User: This minibinder is designed against an IPExxxVDY family protein from Flavobacteriia. How does it sit?

Target: MCHFKIINRTSNGFLLFCPKRNLYNVSFNNLTFNFDPSEMFSFISFLDKIDTNYWEKEYENSIYEKKIPIPTLQSNFIILLNRNELNELRILLDFKTLKQLLKSGEINYKIIYN

Starting binder: SMLTLKQARLLARSILDEAAREDPRLQGYEIESVAVKRLAPKVQEVTAQVRLASGKRATLIITVNRN

Here is the predicted structure of the unmutated complex.
């Protein structure tokens, strides 16, 4: 039985981890991915290397509003994201940096409206 | 070492997402900009300019103290 723990969360996604199976579940909009640690590292590395300016230019005049292609293991299945979605997904998957910051020191904040 | 802009944006988003769970004014926010400034050898300040769903703006100021 896999008891997922929430590791990170964004407006449109969450990242879960099952220690028993050493398995990550990434939920983002209508997509769900199950990754072992090697696949997770590869995916993060791939997202980090995407040239968003290149792809937005390449598809500038296309019918597709979401212009950044994310390949999958199925050769006939490509996920399309826009820049904001890609940035959010990168943030969702950068959870180790956030955990390190929260663990290693004191974080205080305030919100000033207007 | 100094937080990168990517790290600062992640921290700001995590704080805003958690705060938005209890404050409806923050639901649907957008981070417009992020800056990082070192205040002291072990103290950094992250400032995020935030646009609210209402169209109004807010400023998130984060102080990070590292040992």
């Amino acid at each position: 039985m896999c008891h997922f723990k929430i590791i990170n969360r964004t407006s449109n996604g969450f990242l879960l981890f099952c220690p028993k199976r050493n398995l990550y579940n990434v939920s983002f909009n209508n997509l769900t991915f199950n990754f072992d640690p090697s696949e997770m590292f590869s995916f993060i590395s791939f997202l980090d290397k995407i040239d968003t300016n290149y792809w937005e230019k390449e598809y500038e005049n296309s019918i597709y509003e979401k212009k950044i292609p994310i390949p999958t293991l199925q050769s006939n299945f490509i996920i399309l994201l826009n820049r904001n979605e890609l940035n959010e997904l990168r943030i969702l998957l950068d959870f180790k940096t956030l955990k390190q910051l929260l663990k290693s020191g004191e974080i205080n904040y305030k919100i000033i409206y207007n | 070492s100094m937080l990168t802009l990517k790290q600062a944006r992640l921290l700001a988003r995590s704080i805003l997402d958690e705060a938005a769970r209890e404050d409806p004014r923050l639901q649907g926010y957008e981070i417009e900009s992020v800056a990082v400034k070192r205040l002291a050898p072990k103290v950094q300040e992250v400032t995020a300019q935030v646009r609210l769903a209402s169209g109004k703006r807010a400023t998130l100021i984060i102080t990070v103290n590292r040992n």

Advisor: The binder's third strand pairs through backbone hydrogen bonds with the target's Glu106 to Asn114 stretch. Binder Asp23, Arg25, Leu26, Leu52 and Ala58 surround target Tyr113, while Ile15, Leu60 and Ile62 meet target Tyr109. The first helix rests against target Ile91 and Leu98, and its Lys6 forms a salt bridge with target Asp48. All structures and binding effects here are computed, not measured.

User: Would the binder bind better or worse after Asn65Asp?

Advisor: Neither, predicted binding is similar. This third-strand residue bonds to target Glu106 through its backbone, which either side chain allows. The starting sequence remains the working design.

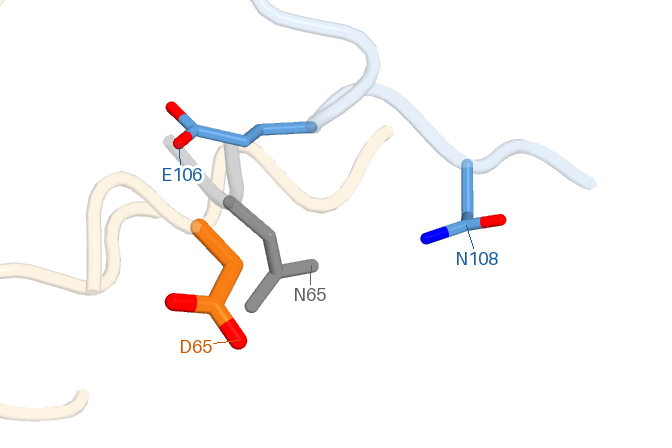
Asn65Asp near target Glu106 and Asn108, with the old side chain gray, the new one orange and target residues blue. Here and below, any dashes link polar atoms that lie close in one sampled model; the text counts only contacts that most of the models share.

User: Would one expect Arg13Gln/Ala58Phe to bind less well than the working design?

Advisor: Yes, weaker binding is predicted. Arg13 lies against target Ile91 and Ala58 against target Tyr113, but the variant cannot be placed reliably. Phenylalanine may be too bulky there, though either mutation could be responsible.

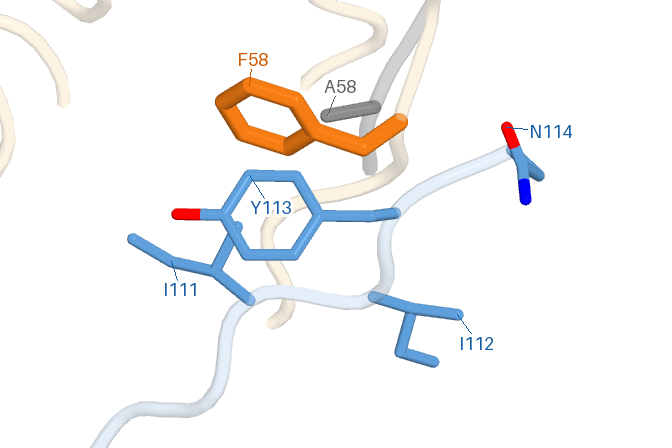
Ala58Phe overlaid on the earlier pose, near target Ile111 to Asn114.

User: Is binding lost with Leu3Met/Ser14Pro?

Advisor: No, a large gain is predicted, and this becomes the working design. The binder repositions: residue 3, in the opening loop, trades target Leu101 for Phe14, and helix residue 14 trades Leu98 for Phe4, Leu16 and Asn25. Binder Lys6 now hydrogen-bonds to target Asn12 and Asn29. Both new side chains are nonpolar and plausibly suit this largely hydrophobic face, but their contributions cannot be separated.

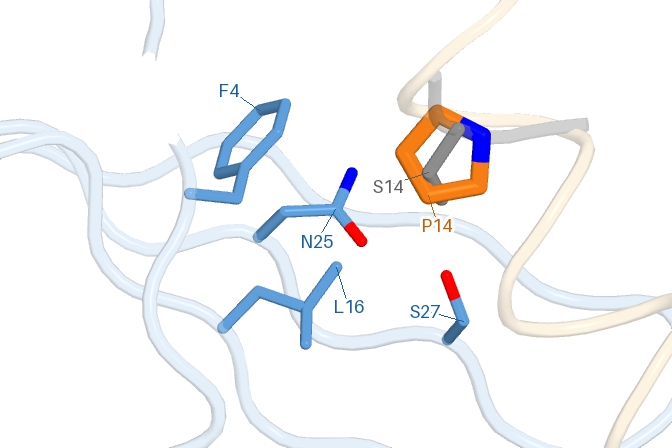
Ser14Pro in the new pose, near target Phe4, Leu16, Asn25 and Ser27.

User: Does Glu22Val/Val64Lys favor or disfavor binding?

Advisor: It strongly disfavors predicted binding. Helix residue 22 loses its faint contact with target Met1, and strand residue 64 moves from target Ile6 to Ile107. The binder shifts, pulling Met3 and Lys6 from target Phe14 and Asn12. A charge among isoleucines may be costly, although Lys64 is not tested alone.

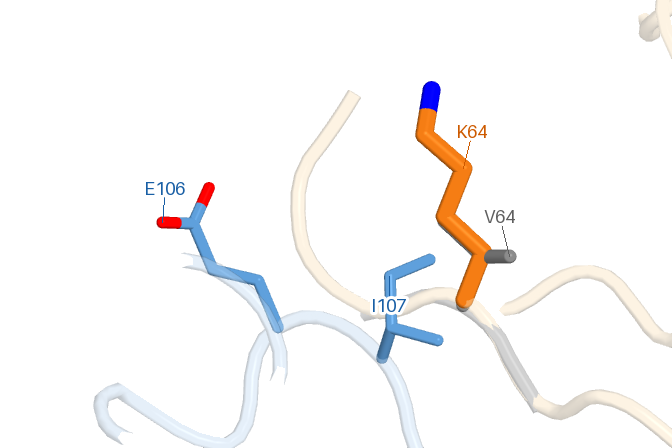
Val64Lys in the new pose, near target Glu106 and Ile107.

User: Is binding better or worse after Ser1Thr/Arg25Ile?

Advisor: Much worse, by prediction. Ser1's backbone hydrogen bond to target Arg9 disappears, while loop residue 25 still meets target Tyr113. The binder again slides off target Phe14 and Asn12, and the contacts don't reveal which mutation drives that.

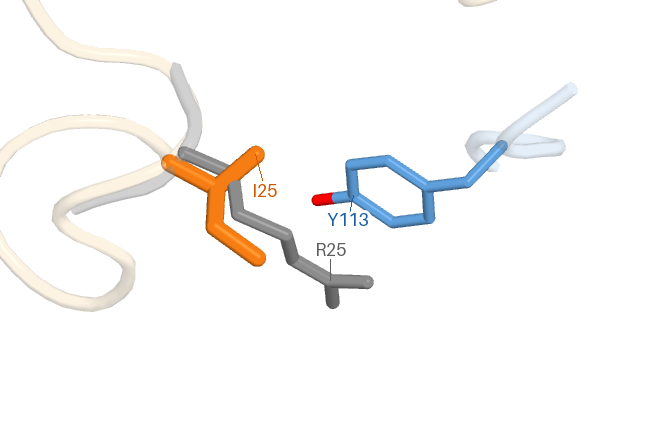
Arg25Ile in the new pose, beside target Tyr113.

User: Should Lys6Ile bind less well than the working design?

Advisor: Yes, far weaker binding is expected. Isoleucine cannot replace lysine's hydrogen bonds to target Asn12 and Asn29 and finds no lasting partner. The binder moves, and its Met3 and Gln7 leave target Phe14, suggesting that lysine's long, polar side chain anchors the helix.

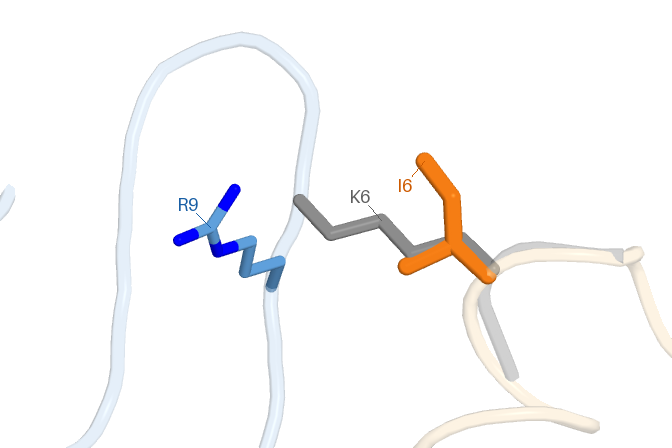
Lys6Ile in the new pose, near target Arg9.

User: Does Arg66Asp cost binding?

Advisor: No, predicted binding improves, and the working design takes on Asp66. At the end of the third strand, Arg66 hydrogen-bonds to target Leu102's backbone but sits near the equally positive target Arg9. Aspartate swaps that likely repulsion for a salt bridge, and binder Leu10 also reaches target Phe14.

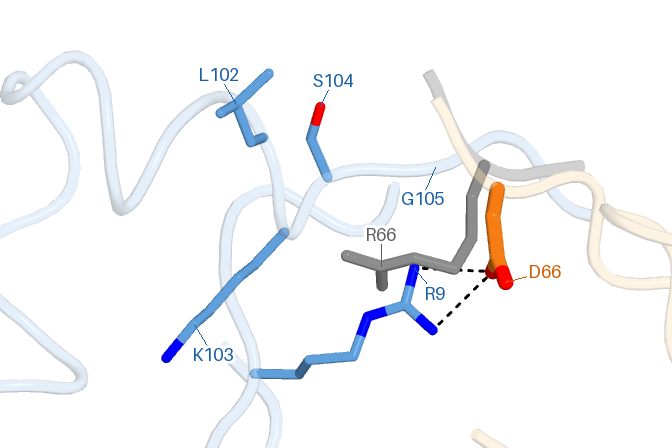
Arg66Asp near target Arg9 and Leu102 to Gly105.

User: Comment on whether Asp66Glu favors or disfavors binding.

Advisor: It heavily disfavors binding in the predictions. Glutamate retains the salt bridge with target Arg9, so the contacts don't explain the drop. Its extra length may fit poorly; charge alone seems insufficient.

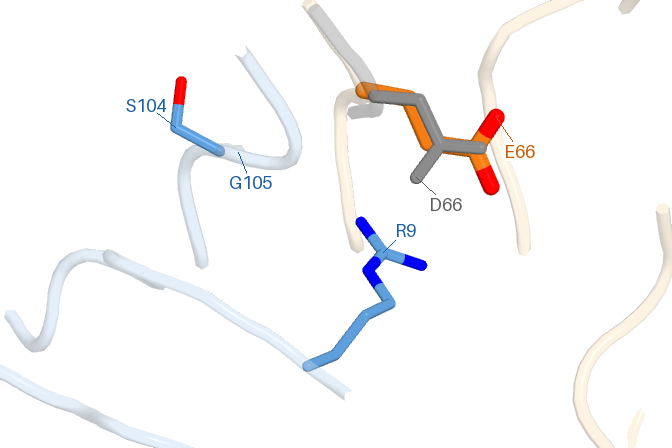
Asp66Glu near target Arg9, Ser104 and Gly105.

User: Would Pro14Gly/Ala58Leu bind better or worse?

Advisor: Far worse, according to the modelling. Glycine gives up proline's contacts with target Leu16 and Asn25 and only grazes Phe95. Leu58 adds target Ile111 alongside Tyr113, but the binder shifts and its Lys6 loses its hydrogen bonds. Losing proline's rigid ring may matter, as may extra bulk at 58.

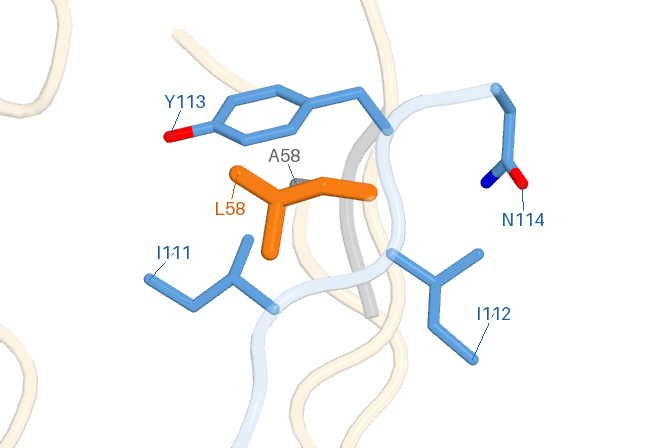
Ala58Leu in the new pose, near target Ile111 to Asn114.

User: Is Pro14Gln/Arg25Lys expected to bind less well than the working design?

Advisor: Yes, much weaker binding is predicted. Lys25 keeps target Tyr113, but Gln14 leaves target Leu16 and Asn25, merely brushing Ile7, Asn8, Phe95 and Leu98. Binder Lys6 detaches from both asparagines as the binder moves. The proline replacement is the likelier cause, though not isolated.

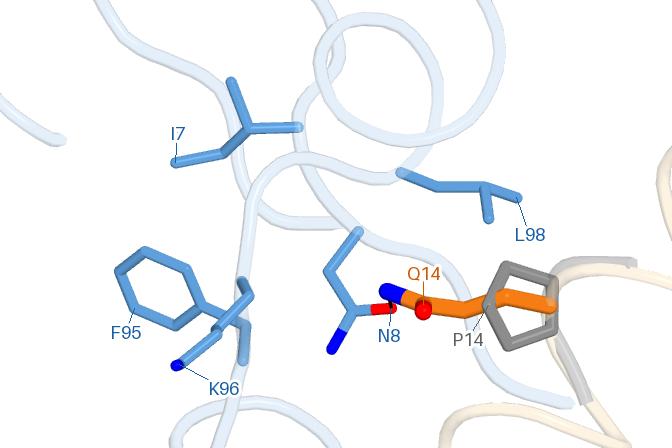
Pro14Gln in the new pose, near target Ile7, Asn8, Phe95 and Leu98.

User: Is binding lost with Thr63Ser?

Advisor: No, it is predicted to be preserved. This strand residue pairs with target Asn108 through its backbone, so threonine's methyl appears dispensable. The working design keeps Thr63.

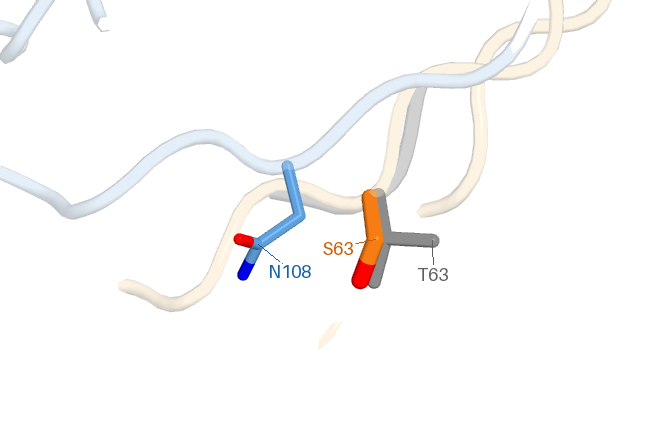
Thr63Ser beside target Asn108.

User: Does Pro14Ser/Asp66His help or hinder binding?

Advisor: It is predicted to hinder binding greatly. Ser14 hydrogen-bonds to target Asn25 and Ser27 but lacks proline's contact with Leu16. His66 only skims target Arg9, without a salt bridge, and binder Lys6 loses target Asn29. The new hydrogen bonds apparently cannot offset these losses.

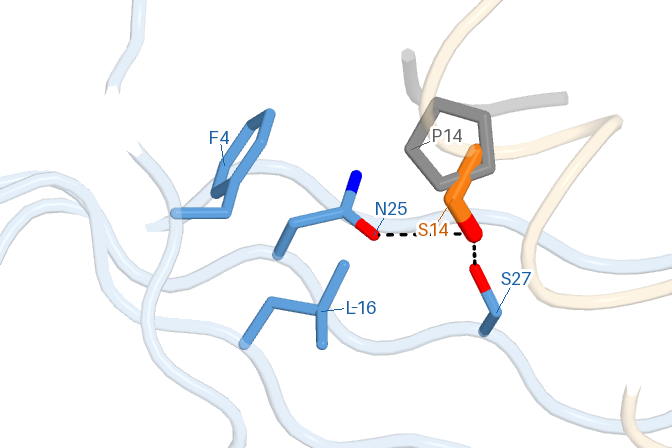
Pro14Ser near target Phe4, Leu16, Asn25 and Ser27.

User: Better or worse after Thr59Val?

Advisor: Neither, computed binding is about the same. The backbone bond to target Ile112 persists, and valine shares threonine's branched, strand-friendly shape. Thr59 stays.

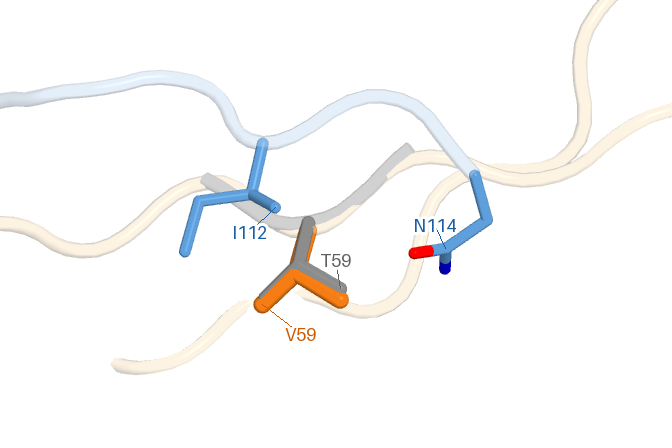
Thr59Val near target Ile112 and Asn114.

User: Would Ile15Lys/Arg21Ile bind less well than the working design?

Advisor: Yes, it is expected to bind far less well, and no dependable placement emerges. In the helix, Ile15 lies against target Tyr109, and binder Arg21 touches the target's own Arg21. Putting a charge at a hydrophobic contact may outweigh any relief from separating the arginines, but neither mutation is tested alone.

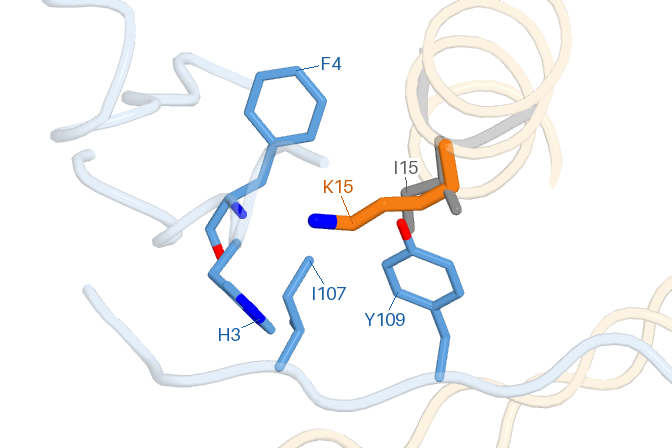
Ile15Lys overlaid on the earlier pose, near target His3, Phe4, Ile107 and Tyr109.

User: Is binding lost with Asp66Val?

Advisor: Yes, predicted binding declines. Valine cannot form the salt bridge and only lightly contacts target Arg9 and Lys103 to Gly105. The decline is smaller than with glutamate, so fit probably matters alongside charge.

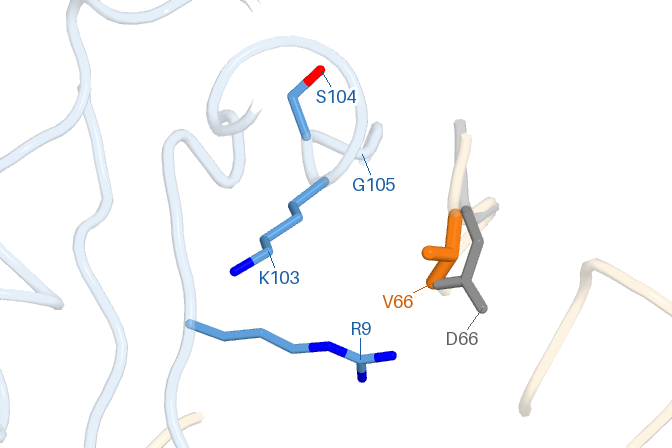
Asp66Val near target Arg9 and Lys103 to Gly105.

User: Does Glu18Gln favor or disfavor binding?

Advisor: It strongly disfavors modelled binding. Glu18, in the helix, forms a salt bridge with target Arg21 and rests against Cys2 and Phe4. Glutamine holds no stable contact, the binder shifts, and its Lys6 loses both asparagines. Since the two side chains are similar in size, the negative charge seems essential.

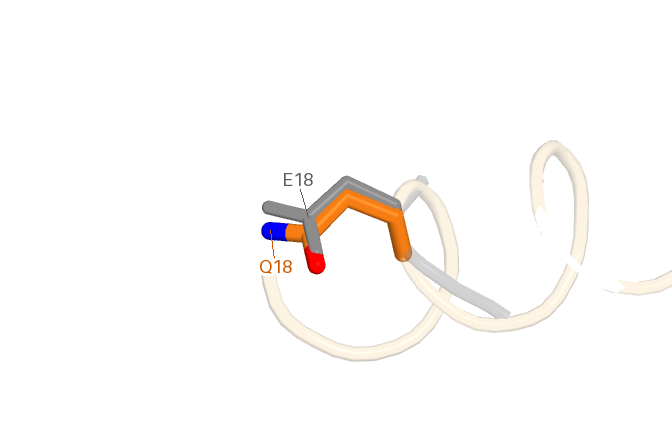
Glu18Gln in the new pose, with no target residue close enough to draw.

User: Would the binder do better or worse with Leu10Met/Leu60Tyr?

Advisor: Much worse, the predictions say. Helix residue 10 adds target Gly13 and Ser27 to Asn12, Phe14 and Asn29, and strand residue 60 adds target Ile111 to Tyr109. However, binder Lys6 loses its bond to target Asn29, and Gln7's backbone partner changes from target Thr10 to Ser11. The new side chains may crowd their neighbors despite touching more.

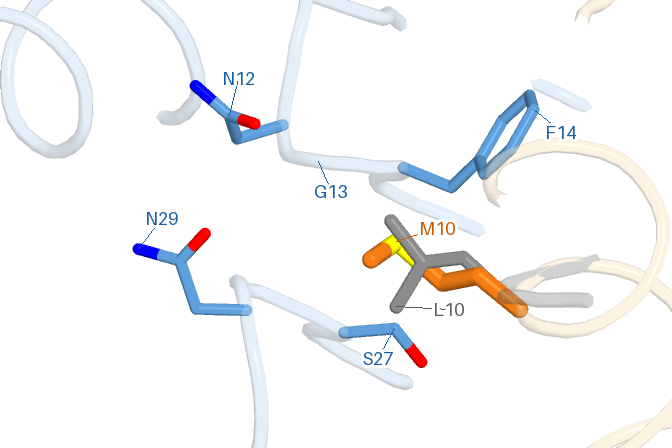
Leu10Met near target Asn12, Gly13, Phe14, Ser27 and Asn29.

User: Which design comes out best, and what does this target want?

Advisor: The best carries Leu3Met/Ser14Pro/Arg66Asp and is predicted to bind far better than the start, with a confidently modelled interface.

Final binder: SMMTLKQARLLARPILDEAAREDPRLQGYEIESVAVKRLAPKVQEVTAQVRLASGKRATLIITVNDN

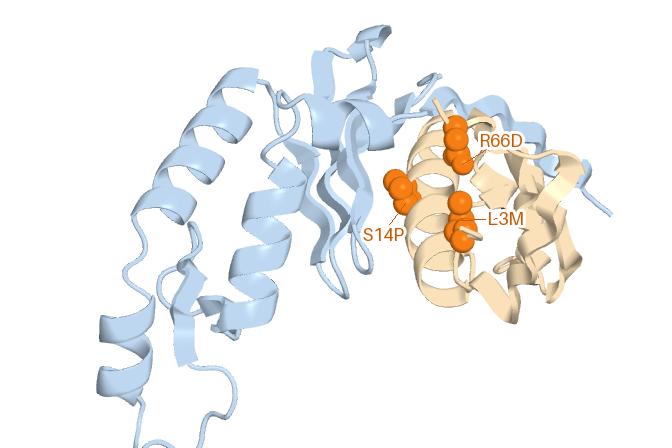
The final complex, with the target pale blue, the binder pale orange and side chains that differ from the start as orange spheres.

The predictions favor a strand paired along target Glu106 to Asn114, where the conservative swaps at backbone-bonded binder positions 59, 63 and 65 make little difference. They favor nonpolar contacts beside it: Met3 and Leu10 on target Phe14, Pro14 on target Leu16, Ile15 and Leu60 on target Tyr109, and a small Ala58 by target Tyr113, though this evidence comes from paired mutations.

Single mutations support three charged residues most clearly: Lys6 for target Asn12 and Asn29, Glu18 for target Arg21, and the short Asp66 for target Arg9. The predictions argue against neutralizing these, or placing a positive charge or longer acid at 66. More tentatively, they discourage replacing Pro14, enlarging 58 or 60, and putting lysine at 15 or 64.